Side-chain replacements in a minibinder against a Eubacteriales cyclic nucleotide-binding domain-containing protein

Target sequence: MDSREAAERARLAETFLFRGAPLEAVELARTDPRTLRQENGKGGVIYAPHAFRRCLGVVLEGRVQVNKGALIMSVLEPGDLFGAAALFNDRADYATTLTARAPCRVLLLPQALVEELMGRFPEVGRNYVAYLSGRICFLSGKIDALTAGSAERKVAQYLLSRLEGGWVELDCSAAGLARRLGVSRASLYRALDALAGGGFSGGRADGCRCFSRTRWNRIRKGRD

Starting binder sequence: SLHKTDKEIRNIRRYMKLLEVKKKPDKMMKMVDHFFKTNGSFEEALEIIKIVSSILDEKDNLD

The two are predicted to dock like this:
């Protein structure tokens, strides 16, 4: 048995995409003539905004760094997927740059092959939806962290309603404003600081609730 | 009197815009939950994937 083939088969079977799917789905993905294999040395570019293929990627070996400009967004490990959000949209560019952080090997599944896999193997389609829903849950949690608390909303609405020429003139004390808005003085000051850009940092919703819940406690901790 | 800089006002407006954008992820999470509860079809999966992909592309425009 080819040890490379056995390792590849095992890696794919354990990915989120093929979890619980028949071995036949894994073998179709591995053996279809449309499937591409790519190896990159450290620093090699896998995807870039103007140089990508409309494929779902699987990291087989090594590590893949994901950048948005100079910002490192994440590092993909063996078994991780990439390109999933871009595969079925109509945009001409890719949102990030993917480079080999170490020598890597990736499997690339073209859009038509992924559609065939989903059509023949319902598990693959369900896994794909579940994978993307985690990304939506993360996005929702990040927005919640940046918009946490009814106090911030009330303060923001009040300030915008009284904004004139780049200034807000208060007609009452901070204590008076807090009473008027129905928030504590501590919450008022925290909201004013947060809205003025005083230390918002990324947070996330509880991952176990990716479909229906949000949490905002991360925004307060991120200011410290 | 409380005086706000142009930067602070921009941050407040960004905050209100984030609240507007939040509606799409929340609605999509409900659709995904329904899909799993009903063992949705291939066609439903593909439709959800296309919509979620569009929402995730909008994320890149929030910063």
């Amino acid at each position: 048995m080819d040890s490379r083939e056995a390792a590849e088969r095992a890696r794919l079977a354990e990915t989120f995409l093929f979890r619980g799917a028949p071995l036949e789905a894994v073998e179709l993905a591995r053996t279809d003539p449309r499937t591409l294999r790519q190896e990159n040395g450290k620093g090699g570019v896998i995807y870039a905004p103007h140089a990508f293929r409309r494929c779902l990627g699987v990291v087989l070996e090594g590590r893949v760094q994901v950048n948005k400009g100079a910002l490192i967004m994440s590092v993909l490990e063996p078994g991780d997927l990439f390109g999933a959000a871009a595969l079925f949209n109509d945009r001409a560019d890719y949102a990030t740059t993917l480079t080999a952080r170490a020598p890597c090997r990736v499997l690339l599944l073209p859009q038509a092959l992924v559609e065939e896999l989903m059509g023949r193997f319902p598990e693959v389609g369900r896994n794909y939806v579940a994978y993307l829903s985690g990304r939506i849950c993360f996005l929702s949690g990040k927005i919640d962290a940046l918009t946490a608390g009814s106090a911030e909303r009330k303060v923001a609405q009040y300030l915008l309603s009284r904004l004139e020429g780049g200034w807000v003139e208060l007609d009452c004390s901070a204590a008076g404003l807090a009473r008027r808005l129905g928030v504590s003085r501590a919450s008022l000051y925290r909201a004013l600081d947060a809205l003025a850009g005083g230390g918002f940092s990324g947070g996330r919703a509880d991952g176990c609730r990716c479909f229906s819940r949000t949490r905002w406690n991360r925004i307060r901790k991120g200011r410290d | 009197s409380l005086h706000k800089t142009d930067k602070e006002i921009r941050n407040i407006r960004r905050y209100m815009k984030l609240l507007e954008v939040k509606k799409k992820p929340d609605k999509m999470m409900k659709m995904v939950d329904h899909f799993f509860k009903t063992n949705g079809s291939f066609e439903e999966a593909l439709e959800i994937i296309k919509i979620v992909s569009s929402i995730l592309d909008e994320k890149d425009n929030l910063d």

The site was an extended, largely helical surface. The 63-residue binder laid its N-terminal loop beside target W167 and L170, and its first helix ran from a hydrophobic patch around target A156, L160 and L195, past I143, to V129. Its second helix returned along target M118, F88, L132 and I136. All structures and outcomes described here were computed rather than measured.

The first design, S1M, ranked about level with the starting sequence, which remained the incumbent, or best design so far. The terminal serine had only grazed target E169 and L170, and methionine found no stable contact.

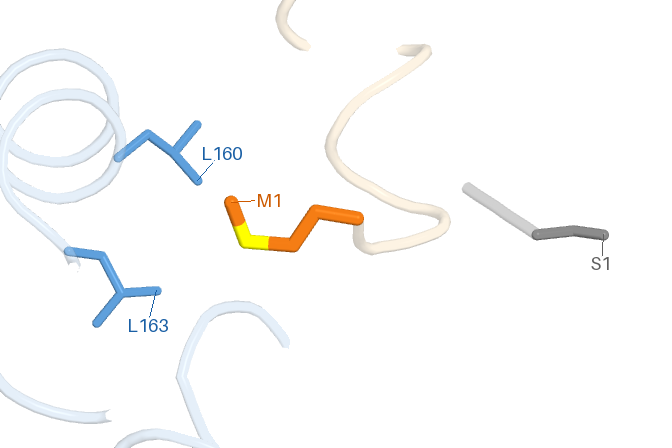
S1M near target L160 and L163, with the old binder overlaid on the new pose, the old side chain gray, the new one orange and target residues blue. Here and below, any dashes link polar atoms that lie close in one sampled model; the text follows the consensus of the predictions, so the two can differ.

K4F and P25I together were predicted to bind far better, and both were carried forward. In the binder's loop, lysine had skimmed the surface, whereas phenylalanine packed against target L159 and V168 and formed a backbone-to-backbone hydrogen bond with G166. In the first helix, proline had scarcely reached target I136 and S140, whereas isoleucine rested on these and L139. Binder H3 also gained a backbone hydrogen bond to target R215. Better hydrophobic coverage and removal of a helix-disrupting proline may both have helped, but their contributions were not separated.

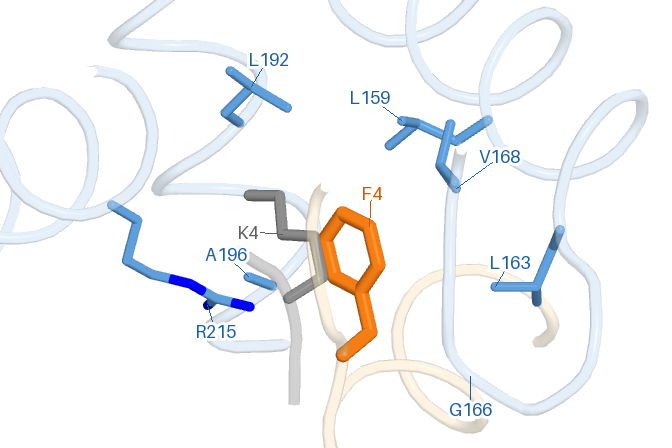
K4F among target L159, L163, G166 and V168.

V52K with L56M, both in the second helix, had a large negative predicted effect. Lysine kept valine's contacts with target L132 and I136, but methionine lost leucine's packing on R135 and only brushed I136. A charge beside hydrophobic side chains, looser packing at position 56, or both could have been responsible.

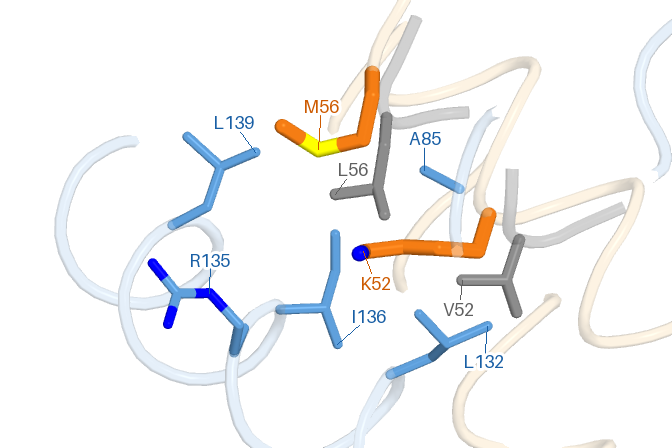
V52K and L56M beside target L132, R135 and I136.

N11S, in the first helix, was predicted to be tolerated, without displacing the incumbent. Asparagine had hydrogen-bonded to the backbone of target A196, and serine bonded to that of L195 and G198 instead, apparently an even exchange.

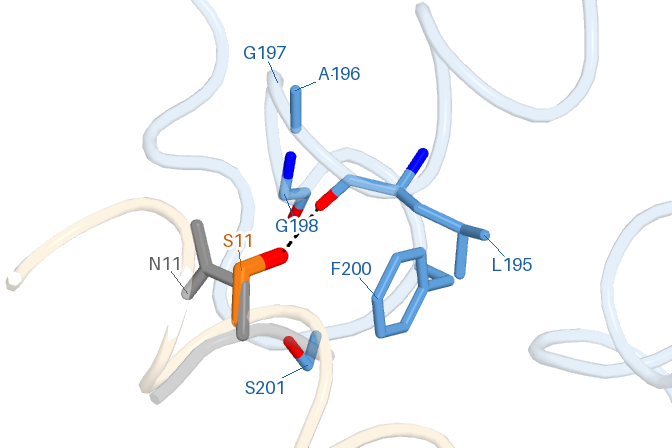
N11S beside target L195, A196 and G198.

S1M, now on the incumbent carrying F4 and I25, again left the ranking about unchanged. Here serine touched target W167 and hydrogen-bonded to E169, while methionine lay against both without the bond.

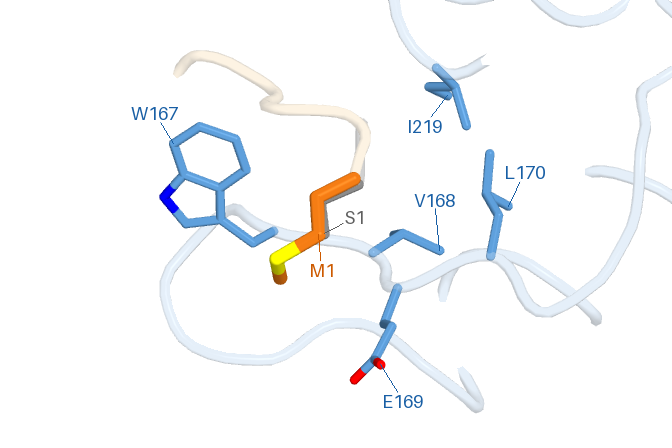
S1M near target W167 and E169.

The predicted effect of F42H with D57Y was neutral. At the start of the second helix, histidine retained phenylalanine's contacts with target M118 and G119 but not E115. Farther along, tyrosine gave up aspartate's salt bridge to target R91, still packed against it, and hydrogen-bonded to D93. Gains and losses may have offset each other.

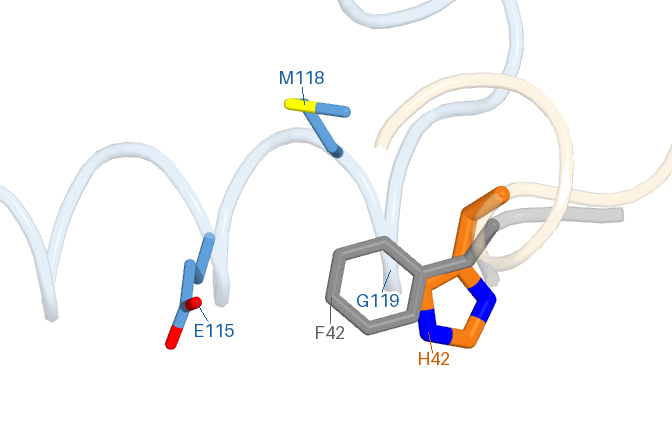
F42H beside target E115, M118 and G119.

V52Q was predicted to be advantageous and became part of the incumbent. Glutamine preserved valine's packing on target L132 and I136 while adding hydrogen bonds to S133 and the backbone of V129. Elsewhere, binder K22 gained a hydrogen bond to target S140 but left I143. Glutamine probably suited this spot because its methylene groups could cover hydrophobic surface while its neutral amide reached polar partners. The earlier lysine had made no such bonds, although it was tested only alongside L56M.

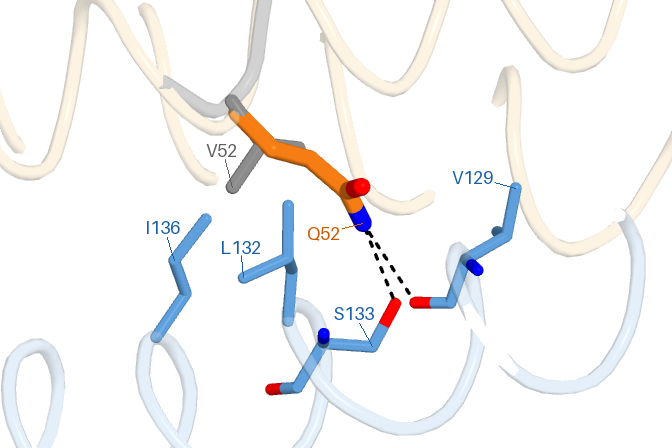
V52Q among target V129, L132, S133 and I136.

Combining E8L and I25L made the design less likely to bind, by the model. Leucine at position 8 added contact with target L195 but forfeited glutamate's salt bridge to R215, and binder H3 lost its hydrogen bond to that arginine too. At position 25, leucine kept only target S140, losing I136 and L139. Either the missing charge or the altered side-chain branching could explain the decline, and neither replacement was kept.

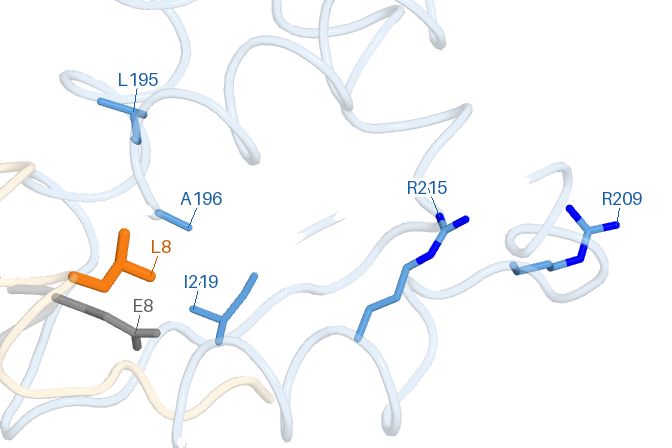
E8L near target L195, A196 and R215.

The design carrying I12F and D63W ranked about the same as the incumbent. Phenylalanine stayed on target L160 and L195, exchanging A156 for L159 and A196. At the binder's C-terminus, aspartate had hardly touched target K68, whereas tryptophan lay against L139, K142 and L146. The contacts did not explain why this added coverage brought no benefit.

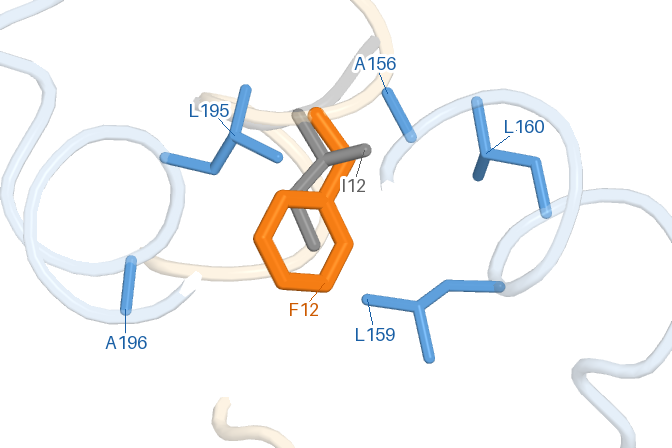
I12F among target A156, L159, L160, L195 and A196.

N11Q was predicted to bind about as well as the incumbent. The longer amide remained against target G198 and moved its hydrogen bond from the backbone of A196 to that of G198, preserving the same kind of interaction.

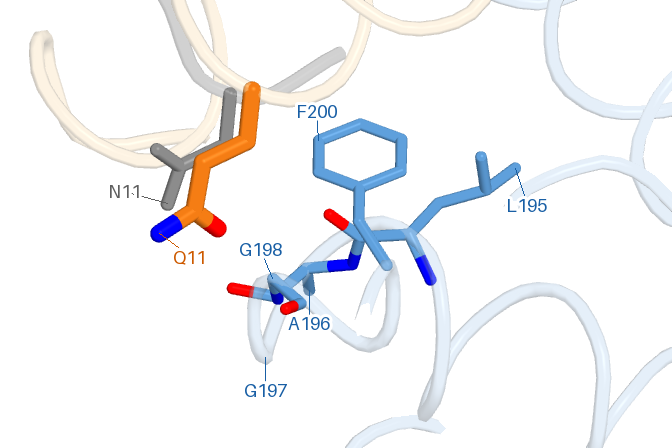
N11Q near target A196, G197 and G198.

S1W made no appreciable difference to the ranking. Tryptophan lost serine's hydrogen bond to target E169 but spread across W167, V168, E169, R220 and R223. Contacts at a potentially mobile chain end may have been worth little.

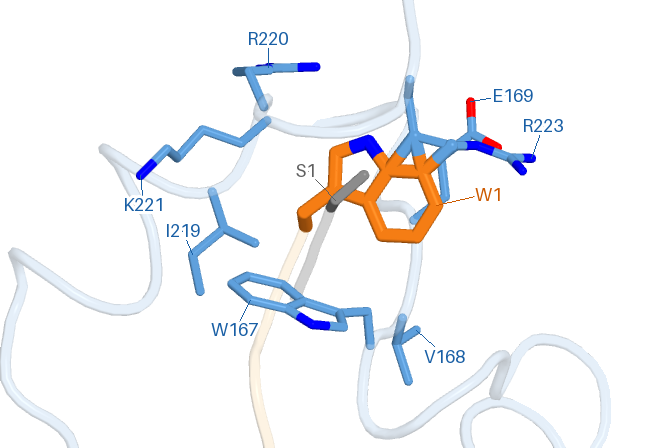
S1W beside target W167, E169, R220 and R223.

For S1R, the predicted effect was also neutral. Arginine stayed against target W167 and replaced the hydrogen bond to E169 with a salt bridge. Charge pairs exposed to water often contribute little, which may have applied here.

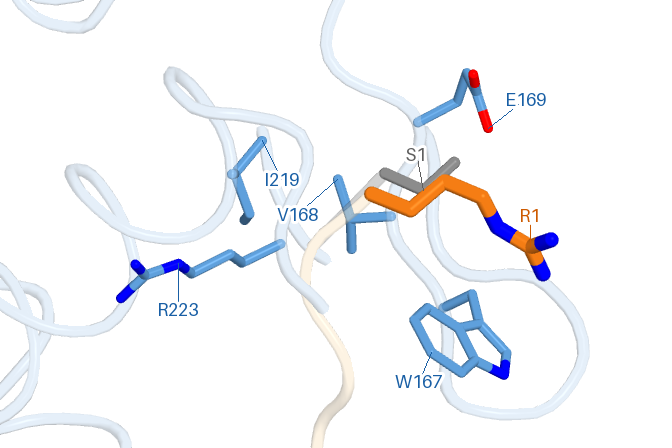
S1R near target W167 and E169.

N11K paired with S53Q was predicted to be tolerated, and the incumbent stood. Lysine lost asparagine's hydrogen bond to target A196 and made only glancing contact. In the second helix, serine had bonded to the backbone of target A85, whereas glutamine bonded to Y128 and the backbone of A84, F88 and N89. A gain at position 53 might have masked a loss at position 11, but neither replacement was tested alone.

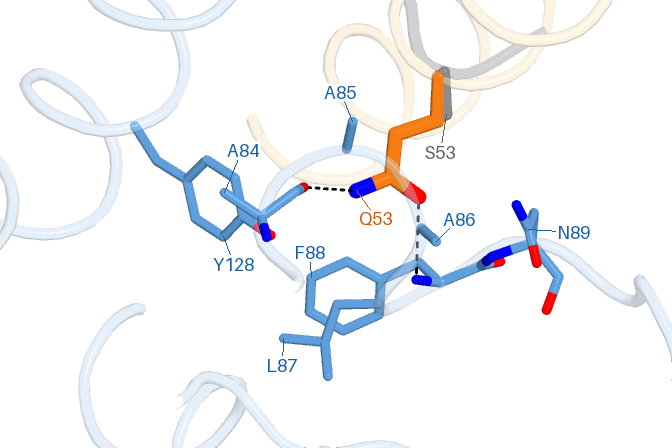
S53Q among target A84, A85, F88, N89 and Y128.

I49W ranked worse and was not kept. Tryptophan retained isoleucine's contacts with target F88, M118, Y128 and V129 and added G125. Far from this patch, however, binder H3 lost contact with target G166, and binder D60 lost its backbone hydrogen bond to target K68. The bulky ring may have shifted the binder on a surface that isoleucine already fitted.

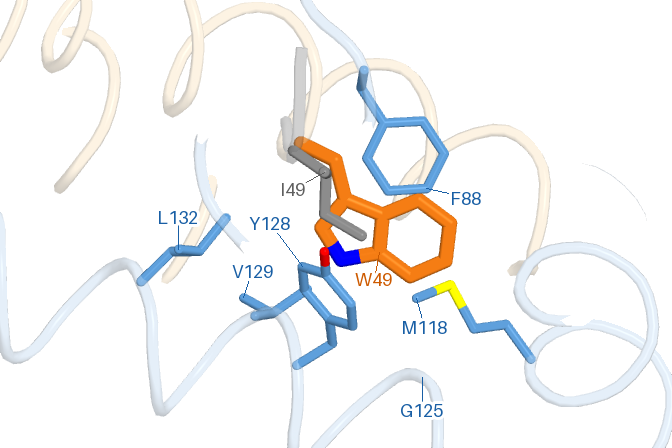
I49W among target F88, M118, G125, Y128 and V129.

With S1F and L2M, the design was about as likely to bind as the incumbent, by the model. Phenylalanine lay on target W167 and E169 without serine's hydrogen bond. Methionine kept leucine's contact with target I219 and added L170 and W216. The backbone pairing of position 2 with target V168 persisted and may have mattered more than the side chain.

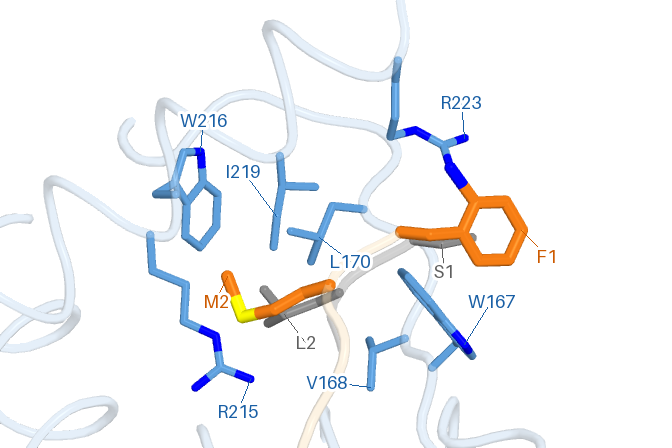
S1F and L2M near target W167, V168, L170, W216 and I219.

F36D was predicted to be tolerated, though it offered no advantage. Phenylalanine, late in the first helix, had packed against target R126, V129 and A130, while aspartate held no lasting contact. That aromatic packing therefore appeared dispensable, perhaps because binder F35 still covered target R126 and V129.

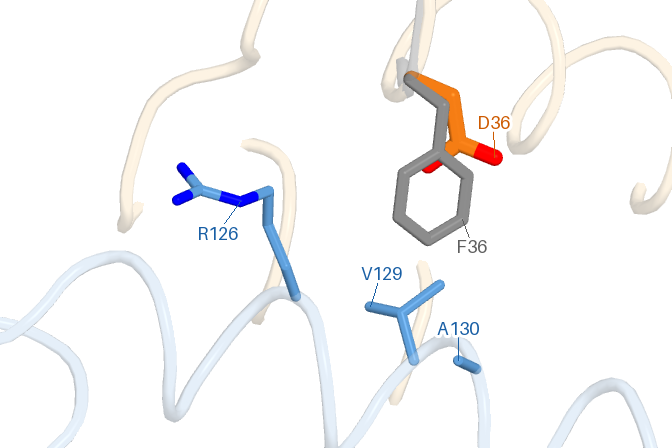
F36D near target R126, V129 and A130.

K50W ranked roughly level with the incumbent and was not adopted. Lysine had only brushed target F88, whereas tryptophan reached from the second helix onto F88, N89 and D90. This partly polar loop may have offered a large ring little hydrophobic burial.

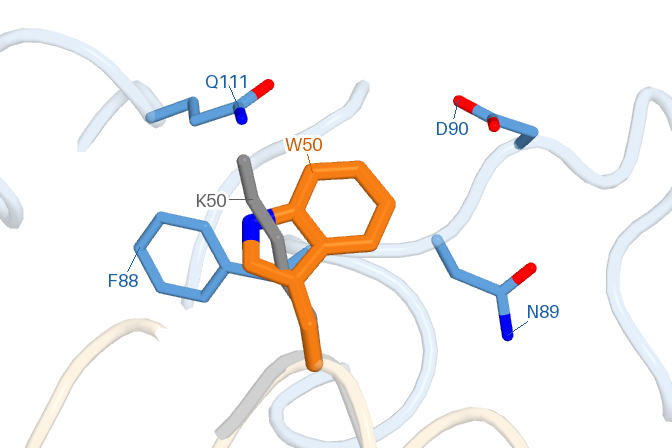
K50W beside target F88, N89 and D90.

The best design overall carried K4F, P25I and V52Q. It ranked far better than the start, and its interface was predicted with confidence.

Final binder sequence: SLHFTDKEIRNIRRYMKLLEVKKKIDKMMKMVDHFFKTNGSFEEALEIIKIQSSILDEKDNLD

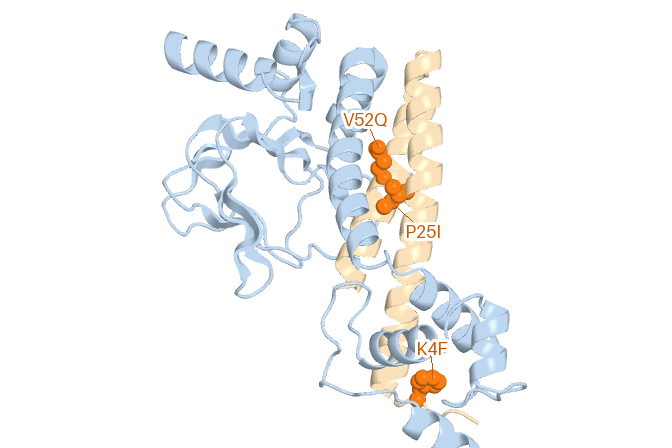
The whole final complex, with the target pale blue, the binder pale orange and the side chains from K4F, P25I and V52Q as orange spheres.

The predictions favored a binder that covered this target's hydrophobic patches while satisfying the polar groups beside them. The clearest single preference was glutamine at binder position 52, packing on target L132 and I136 and hydrogen-bonding to S133 and the V129 backbone. An aromatic residue at position 4, against target L159 and V168, and isoleucine at position 25, against I136 and L139, were strongly favored as a pair. Isoleucine was preferred to tryptophan at position 49. Binder Y15, M16, L18 and L19 formed the middle of the interface but were never varied, so their importance was inferred from contacts alone.

The predictions argued against much greater bulk at binder position 49, against lysine at 52 combined with methionine at 56, and against exchanging both the acidic E8 and the beta-branched I25 for leucine. They were largely indifferent to the replacements tried at positions 1, 11, 36 and 50, and favored side chains matched in shape and polarity over those that simply touched more of the target.